# Design review of a minibinder against the Salinispora tail terminator

The target is the tail terminator from Salinispora.

Target sequence: MNLTDVMRDIAARLATIDDSWSVYPYPPGTVSAPAAVVSYPDTYTYDATYGRGSDELTLTVALVAGRVHDDSTRDQLSTWLAGTGDTSVKAGLEADEGNYTAFDSIHVAGVEFDTTTIGSNTHMVALVEVRIAGQGGQ

Starting binder sequence: SEEELRRMAKSFYLLFLELIERNAPEKYDAMKAEIESQLAGKSYEEQIKLLMRMMRDFVNMVNANN

All structures here, and every verdict on whether a change helps binding, harms it or leaves it alone, are computed rather than measured.

Step 1. R56->V changes a residue in the binder's third helix, where the arginine lies against target E112. The variant is expected to be a much weaker binder than the starting design, which is kept. Valine touches target E112 and F113, but binder V59 loses its contact with F113. Removing a positive charge beside a glutamate may be part of the cost, and a beta-branched side chain is also a poor fit for a helix.

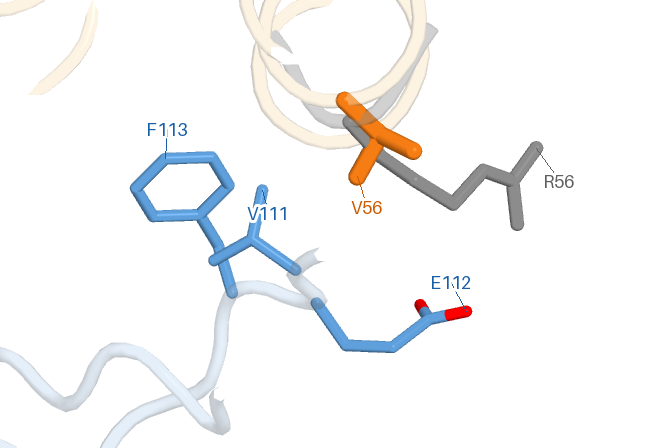
R56->V near target V111, E112 and F113, with the old side chain in gray, the new one in orange and target residues in blue. The close-ups each come from a single predicted structure, whose polar contacts are dashed; only those that persist from model to model count as bonds in the text.

Step 2. E18->L replaces a first-helix glutamate that hydrogen bonds to target S78 and sits close to the similarly charged target D75. The change is predicted to strengthen binding and is carried forward. Leucine rests against target R74 and S78, although binder M8, S11 and F12 each lose some packing. Relief of charge repulsion, together with the new nonpolar contact, probably outweighs the lost hydrogen bond.

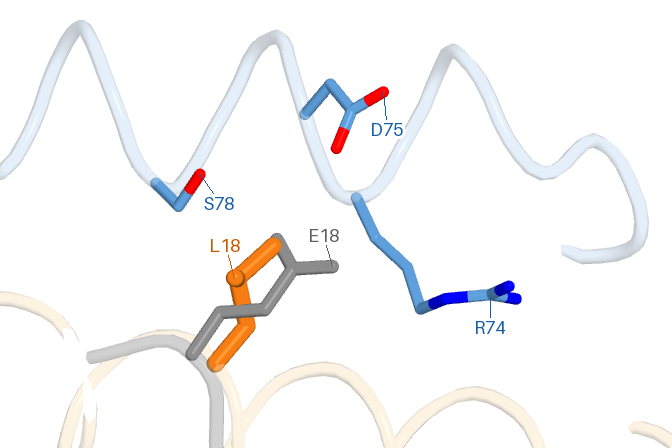
E18->L with target R74, D75 and S78.

Step 3. M52->K puts a charge in place of a third-helix methionine that contacts target F113 and D114. Predicted binding is about level with the best design so far, and the change is not adopted. Lysine still meets F113 and forms a salt bridge with D114. The ion pair may only repay the cost of drawing charged groups partly out of water.

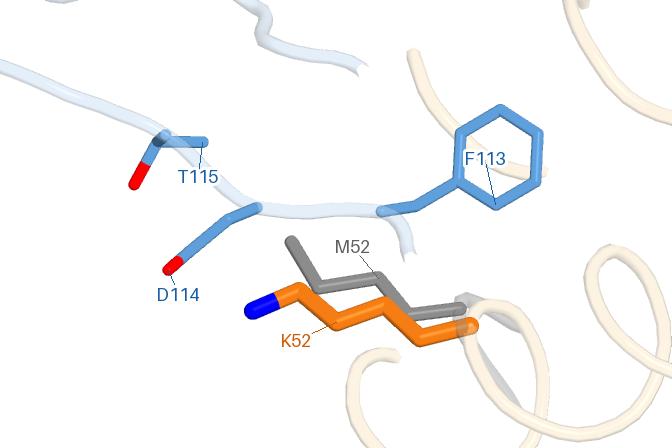
M52->K beside target F113, D114 and T115.

Step 4. R56->Q exchanges the arginine lying against target E112 for a neutral amide. The predicted effect is negative, so arginine stays. Glutamine keeps the contact with E112, while elsewhere binder R22 gains target T79 and binder R7 loses target H69. Since glutamine is comfortable in a helix, the result suggests that arginine's charge or reach matters in its own right.

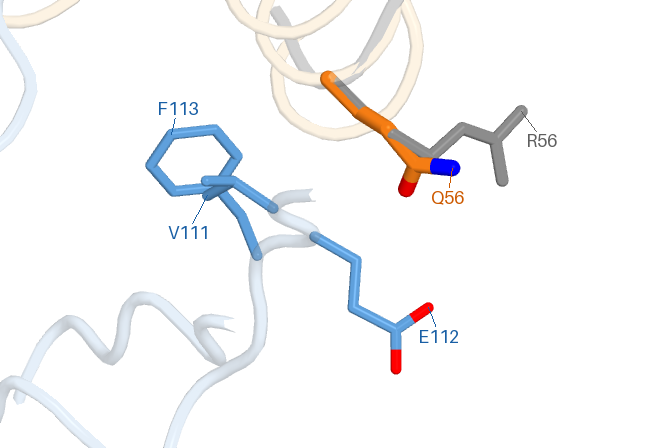
R56->Q with target V111, E112 and F113.

Step 5. S11->E alters a small first-helix residue that touches target V68 and hydrogen bonds to its backbone. By the model, this variant is less likely to bind than the best design so far, and it is dropped. Glutamate contacts target V68 and M124 and makes a salt bridge with target R74, but the backbone hydrogen bond is gone. A longer, charged side chain that cannot donate a hydrogen bond seems ill suited here, even with an opposite charge nearby.

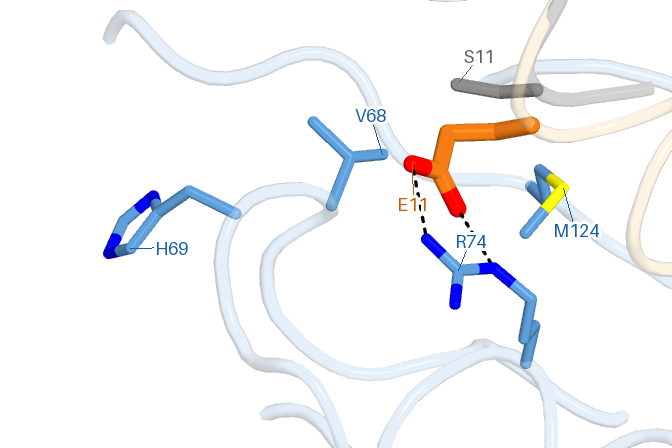
S11->E among target V68, H69, R74 and M124.

Step 6. R22->F places an aromatic ring late in the first helix, where arginine leans on target S78 and hydrogen bonds to it. This is predicted to weaken binding, and R22 is retained. Phenylalanine finds no consistent partner on the target, and binder L18 loses its contact with target R74. The position probably calls for a flexible side chain that can reach S78 while leaving a polar tip in water.

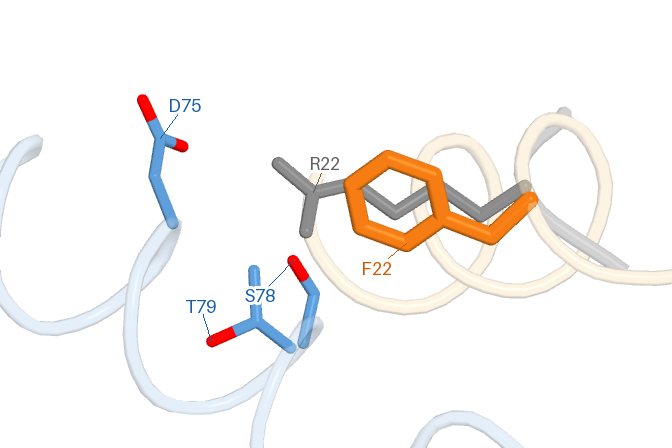
R22->F near target D75, S78 and T79.

Step 7. M52->F swaps the methionine against target F113 and D114 for an aromatic residue. The result is expected to be a stronger binder and becomes the best design so far, now carrying L18 and F52. Phenylalanine has the same partners as methionine, and binder E4 gains a hydrogen bond to target H69. A flat, rigid ring may fit against F113 better than a flexible chain does, although the contacts alone do not establish that.

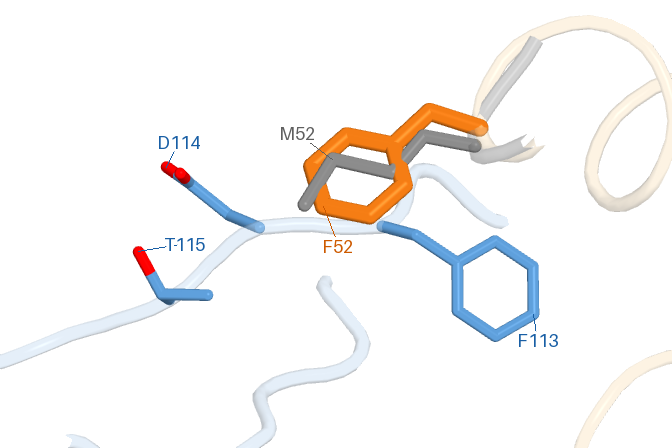
M52->F beside target F113, D114 and T115.

Step 8. L19->F enlarges a first-helix leucine that rests on target S78. The predicted effect is negative, and leucine stays. The ring reaches target L81 and F113 as well as S78, but binder L15 loses its contact with F113. The hydrogen bonds from binder N23 to the target G83 backbone and from binder E4 to target H69 also disappear. The extra bulk appears to win contacts at the expense of other residues.

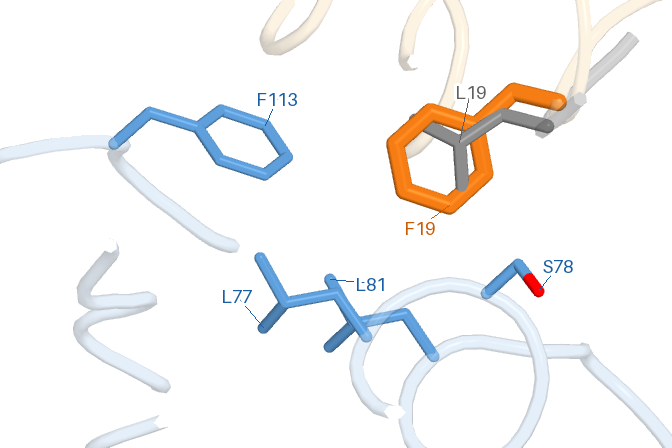
L19->F with target L77, S78, L81 and F113.

Step 9. S11->N substitutes a compact amide for the serine bonded to the backbone of target V68. Predicted binding is essentially unchanged, so the design keeps serine. Asparagine preserves both the bond and the packing at V68, and adds hydrogen bonds to target H69 and R74. It seems small enough to fit, but its added bonds may merely replace ones those groups would make with water.

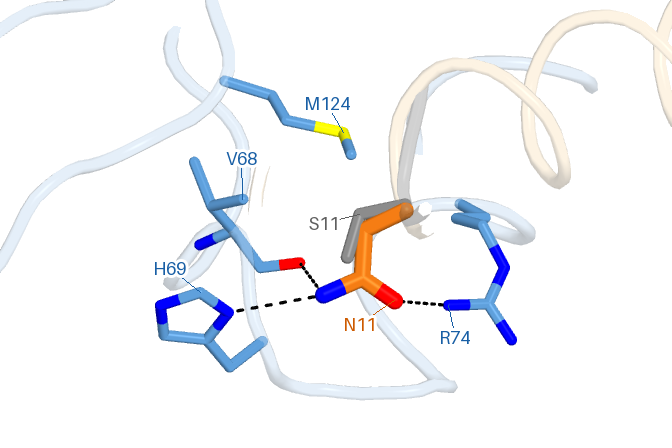
S11->N among target V68, H69, R74 and M124.

Step 10. M55->Y changes a third-helix methionine that sits against target F113. By the model, the variant is far less likely to bind, and it is discarded. It cannot be placed reliably on the target, so there are no new contacts to interpret. One possibility is that a rigid ring with a polar hydroxyl does not fit the nonpolar space that methionine adapts to.

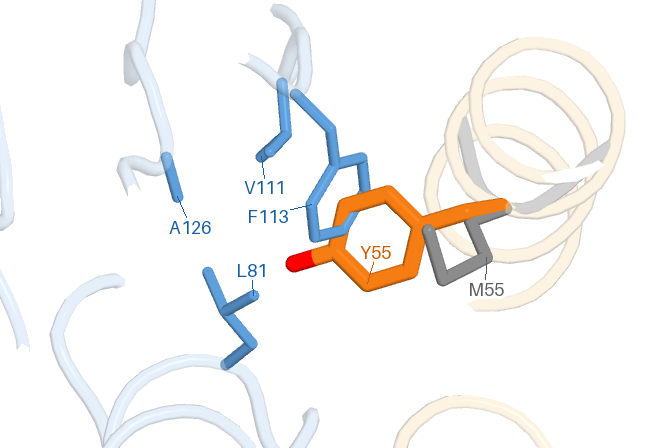
M55->Y, with the variant laid onto the earlier design's pose, near target L81, V111, F113 and A126.

Step 11. S11->Y brings a large ring to the position where serine touches target V68 and bonds to its backbone. The change is predicted to weaken binding greatly and is not kept. Tyrosine contacts target V68 and R74, and hydrogen bonds to the backbone of R74 instead of V68. Binder L15 loses target F113, and binder E4 loses its bond to target H69. Despite some gains elsewhere, the ring probably disturbs how the first helix sits.

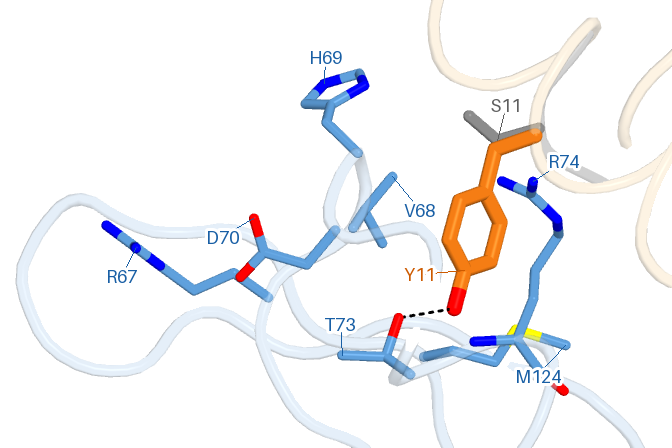
S11->Y with target V68, H69, D70, T73, R74 and M124.

Step 12. S11->W replaces the same serine, bonded to target V68, with the largest side chain. A much weaker binder is expected, and serine remains. Tryptophan bonds to the backbones of target V68 and D70 and spreads over target V68, H69, T73, R74 and M124, yet binder L15 again loses target F113. Because the V68 bond survives, size is the likelier problem. Extensive contact by a single residue need not improve the whole interface.

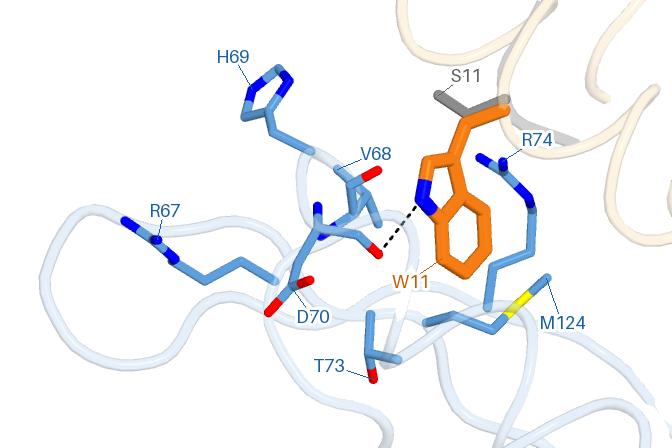
S11->W with target V68, H69, D70, T73, R74 and M124.

Step 13. R56->I sets a branched hydrophobic residue where arginine meets target E112. The predicted effect is strongly negative, and the best design so far stands. No dependable bound arrangement emerges for this variant. Valine, glutamine and isoleucine all remove the charge, and the beta-branched pair fare worst, which suggests a penalty for poor helix formation or lost polarity on top of the electrostatic one.

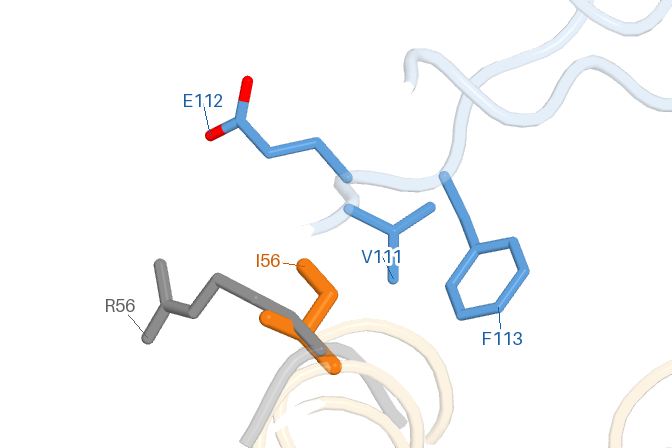
R56->I near target V111, E112 and F113.

Step 14. R22->K trades the arginine that touches and hydrogen bonds to target S78 for another long, positive residue. By the model, the variant is about as likely to bind as the best design so far, which keeps arginine. Lysine lies against S78 without the hydrogen bond. Taken with the phenylalanine result, this implies that reach, flexibility or charge counts for more than that particular bond.

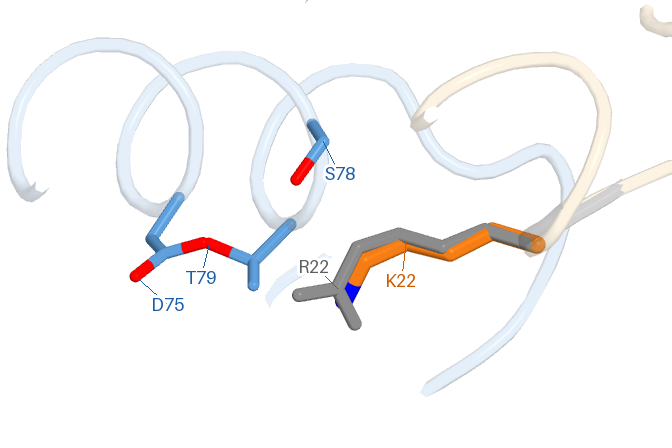
R22->K near target D75, S78 and T79.

Step 15. F12->I shrinks a first-helix residue whose ring lies on target T115 and M124. The change is predicted to weaken binding and is set aside. Isoleucine only grazes target V68 and M124. Binder S11 also loses its bond to the V68 backbone, and binder L15 loses target F113. The ring likely fills space that isoleucine cannot, and in doing so helps hold its neighbours in position.

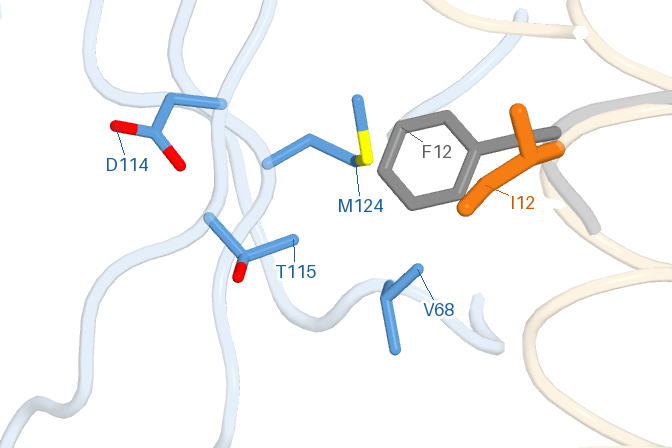
F12->I with target V68, D114, T115 and M124.

Step 16. N63->Y changes a residue near the end of the third helix, where asparagine contacts target K90. This variant is expected to be a stronger binder, and Y63 joins L18 and F52 in the best design so far. Tyrosine nestles among target L81, K90, V108 and G110 and hydrogen bonds to the L81 backbone. Binder R56 also gains a salt bridge with target E112. The ring appears to occupy a patch that asparagine leaves largely empty, with a partner available for its hydroxyl.

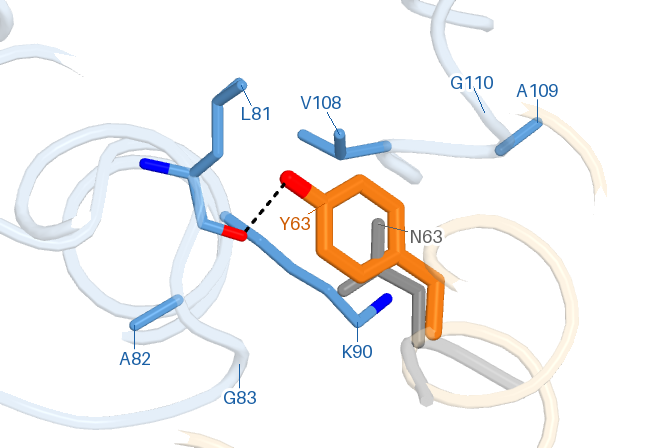
N63->Y among target L81, K90, V108 and G110.

Step 17. L14->E introduces a negative charge where a first-helix leucine lies alongside target R74. The predicted effect is neutral, and leucine is retained. Glutamate maintains the packing and adds a salt bridge with R74. As with lysine at binder position 52, the new ion pair may do no more than offset the loss of a hydrophobic side chain.

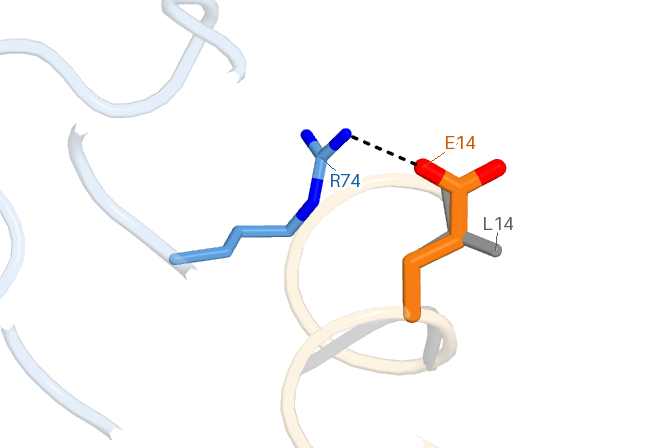
L14->E beside target R74.

Step 18. E4->K reverses the charge of a residue early in the first helix that touches and hydrogen bonds to target H69. Binding is predicted to stay about the same, so E4 is kept. Lysine leaves H69 and hydrogen bonds to target T122 instead. This position probably lies at the rim of the interface, where one polar contact can stand in for another.

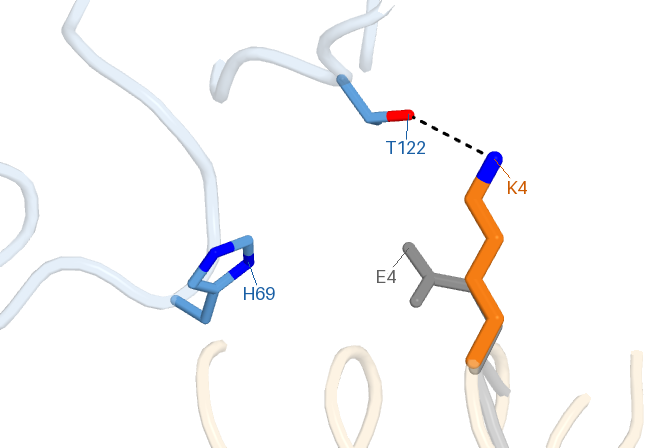
E4->K with target H69 and T122.

Step 19. Y63->Q puts an amide in place of the tyrosine that contacts target L81, K90, V108 and G110 and bonds to the L81 backbone. The model makes this variant less likely to bind, and tyrosine stays. Glutamine keeps the backbone bond and the K90 contact but gives up the packing against L81, V108 and G110. The hydrogen bond alone therefore seems insufficient, which points to the ring as the main source of tyrosine's advantage.

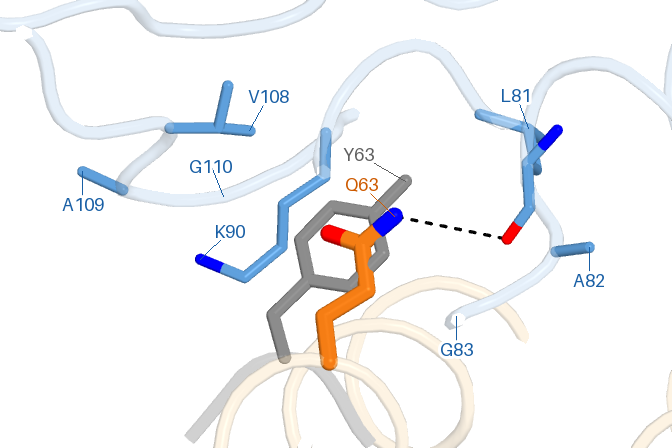
Y63->Q among target L81, K90, V108 and G110.

The best design overall comes from step 16 and carries E18->L, M52->F and N63->Y. It is expected to be a much stronger binder than the starting design, and its interface is modelled with confidence.

Final binder sequence: SEEELRRMAKSFYLLFLLLIERNAPEKYDAMKAEIESQLAGKSYEEQIKLLFRMMRDFVNMVYANN

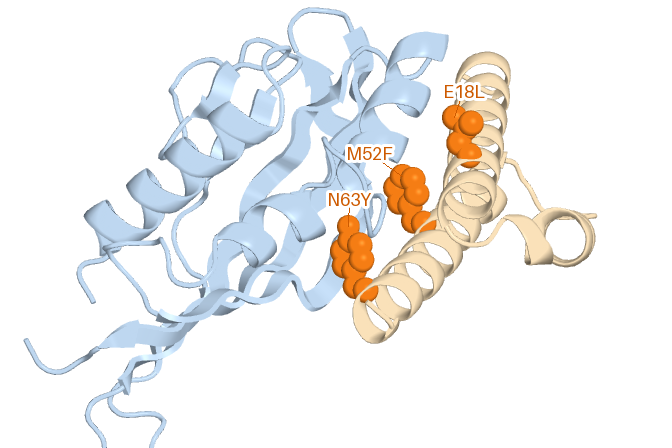
The whole final complex, with the target in pale blue, the binder in pale orange and the side chains that differ from the start as orange spheres.

The predictions favor a binder whose first and third helices lay well-fitted nonpolar side chains over the target helix from R74 to L81 and the target strand around F113. On the first helix, they favor a ring at position 12 against target T115 and M124, and leucine over glutamate at 18, next to target D75. Binder L19 does better than a bulkier phenylalanine. Binder L15 is never varied, but its contact with target F113 disappears in several variants predicted to be weaker, so it looks worth protecting. Position 11 is best kept small and able to donate a hydrogen bond to the target V68 backbone, as serine and asparagine are, while position 22 suits arginine or lysine against target S78.

On the third helix, the predictions favor phenylalanine at 52 and methionine at 55 against target F113, arginine at 56 beside target E112, and tyrosine at 63 in the patch formed by target L81, K90, V108 and G110. Binder V59, which meets target V111 and F113, also belongs to the modelled interface, as do the hydrogen bonds from binder N23 and N60 to the target backbone, though none of these residues is varied.

The changes to avoid, by the model, are large rings or glutamate at binder position 11, phenylalanine at 19 or 22, tyrosine at 55, loss of the rings at 12 and 63, and uncharged residues at 56, especially beta-branched ones. Positions 4 and 14 tolerate the charge changes tried. Added salt bridges at 11, 14 and 52 bring no predicted gain, whereas each improvement puts a nonpolar or aromatic side chain where there appears to be room for it.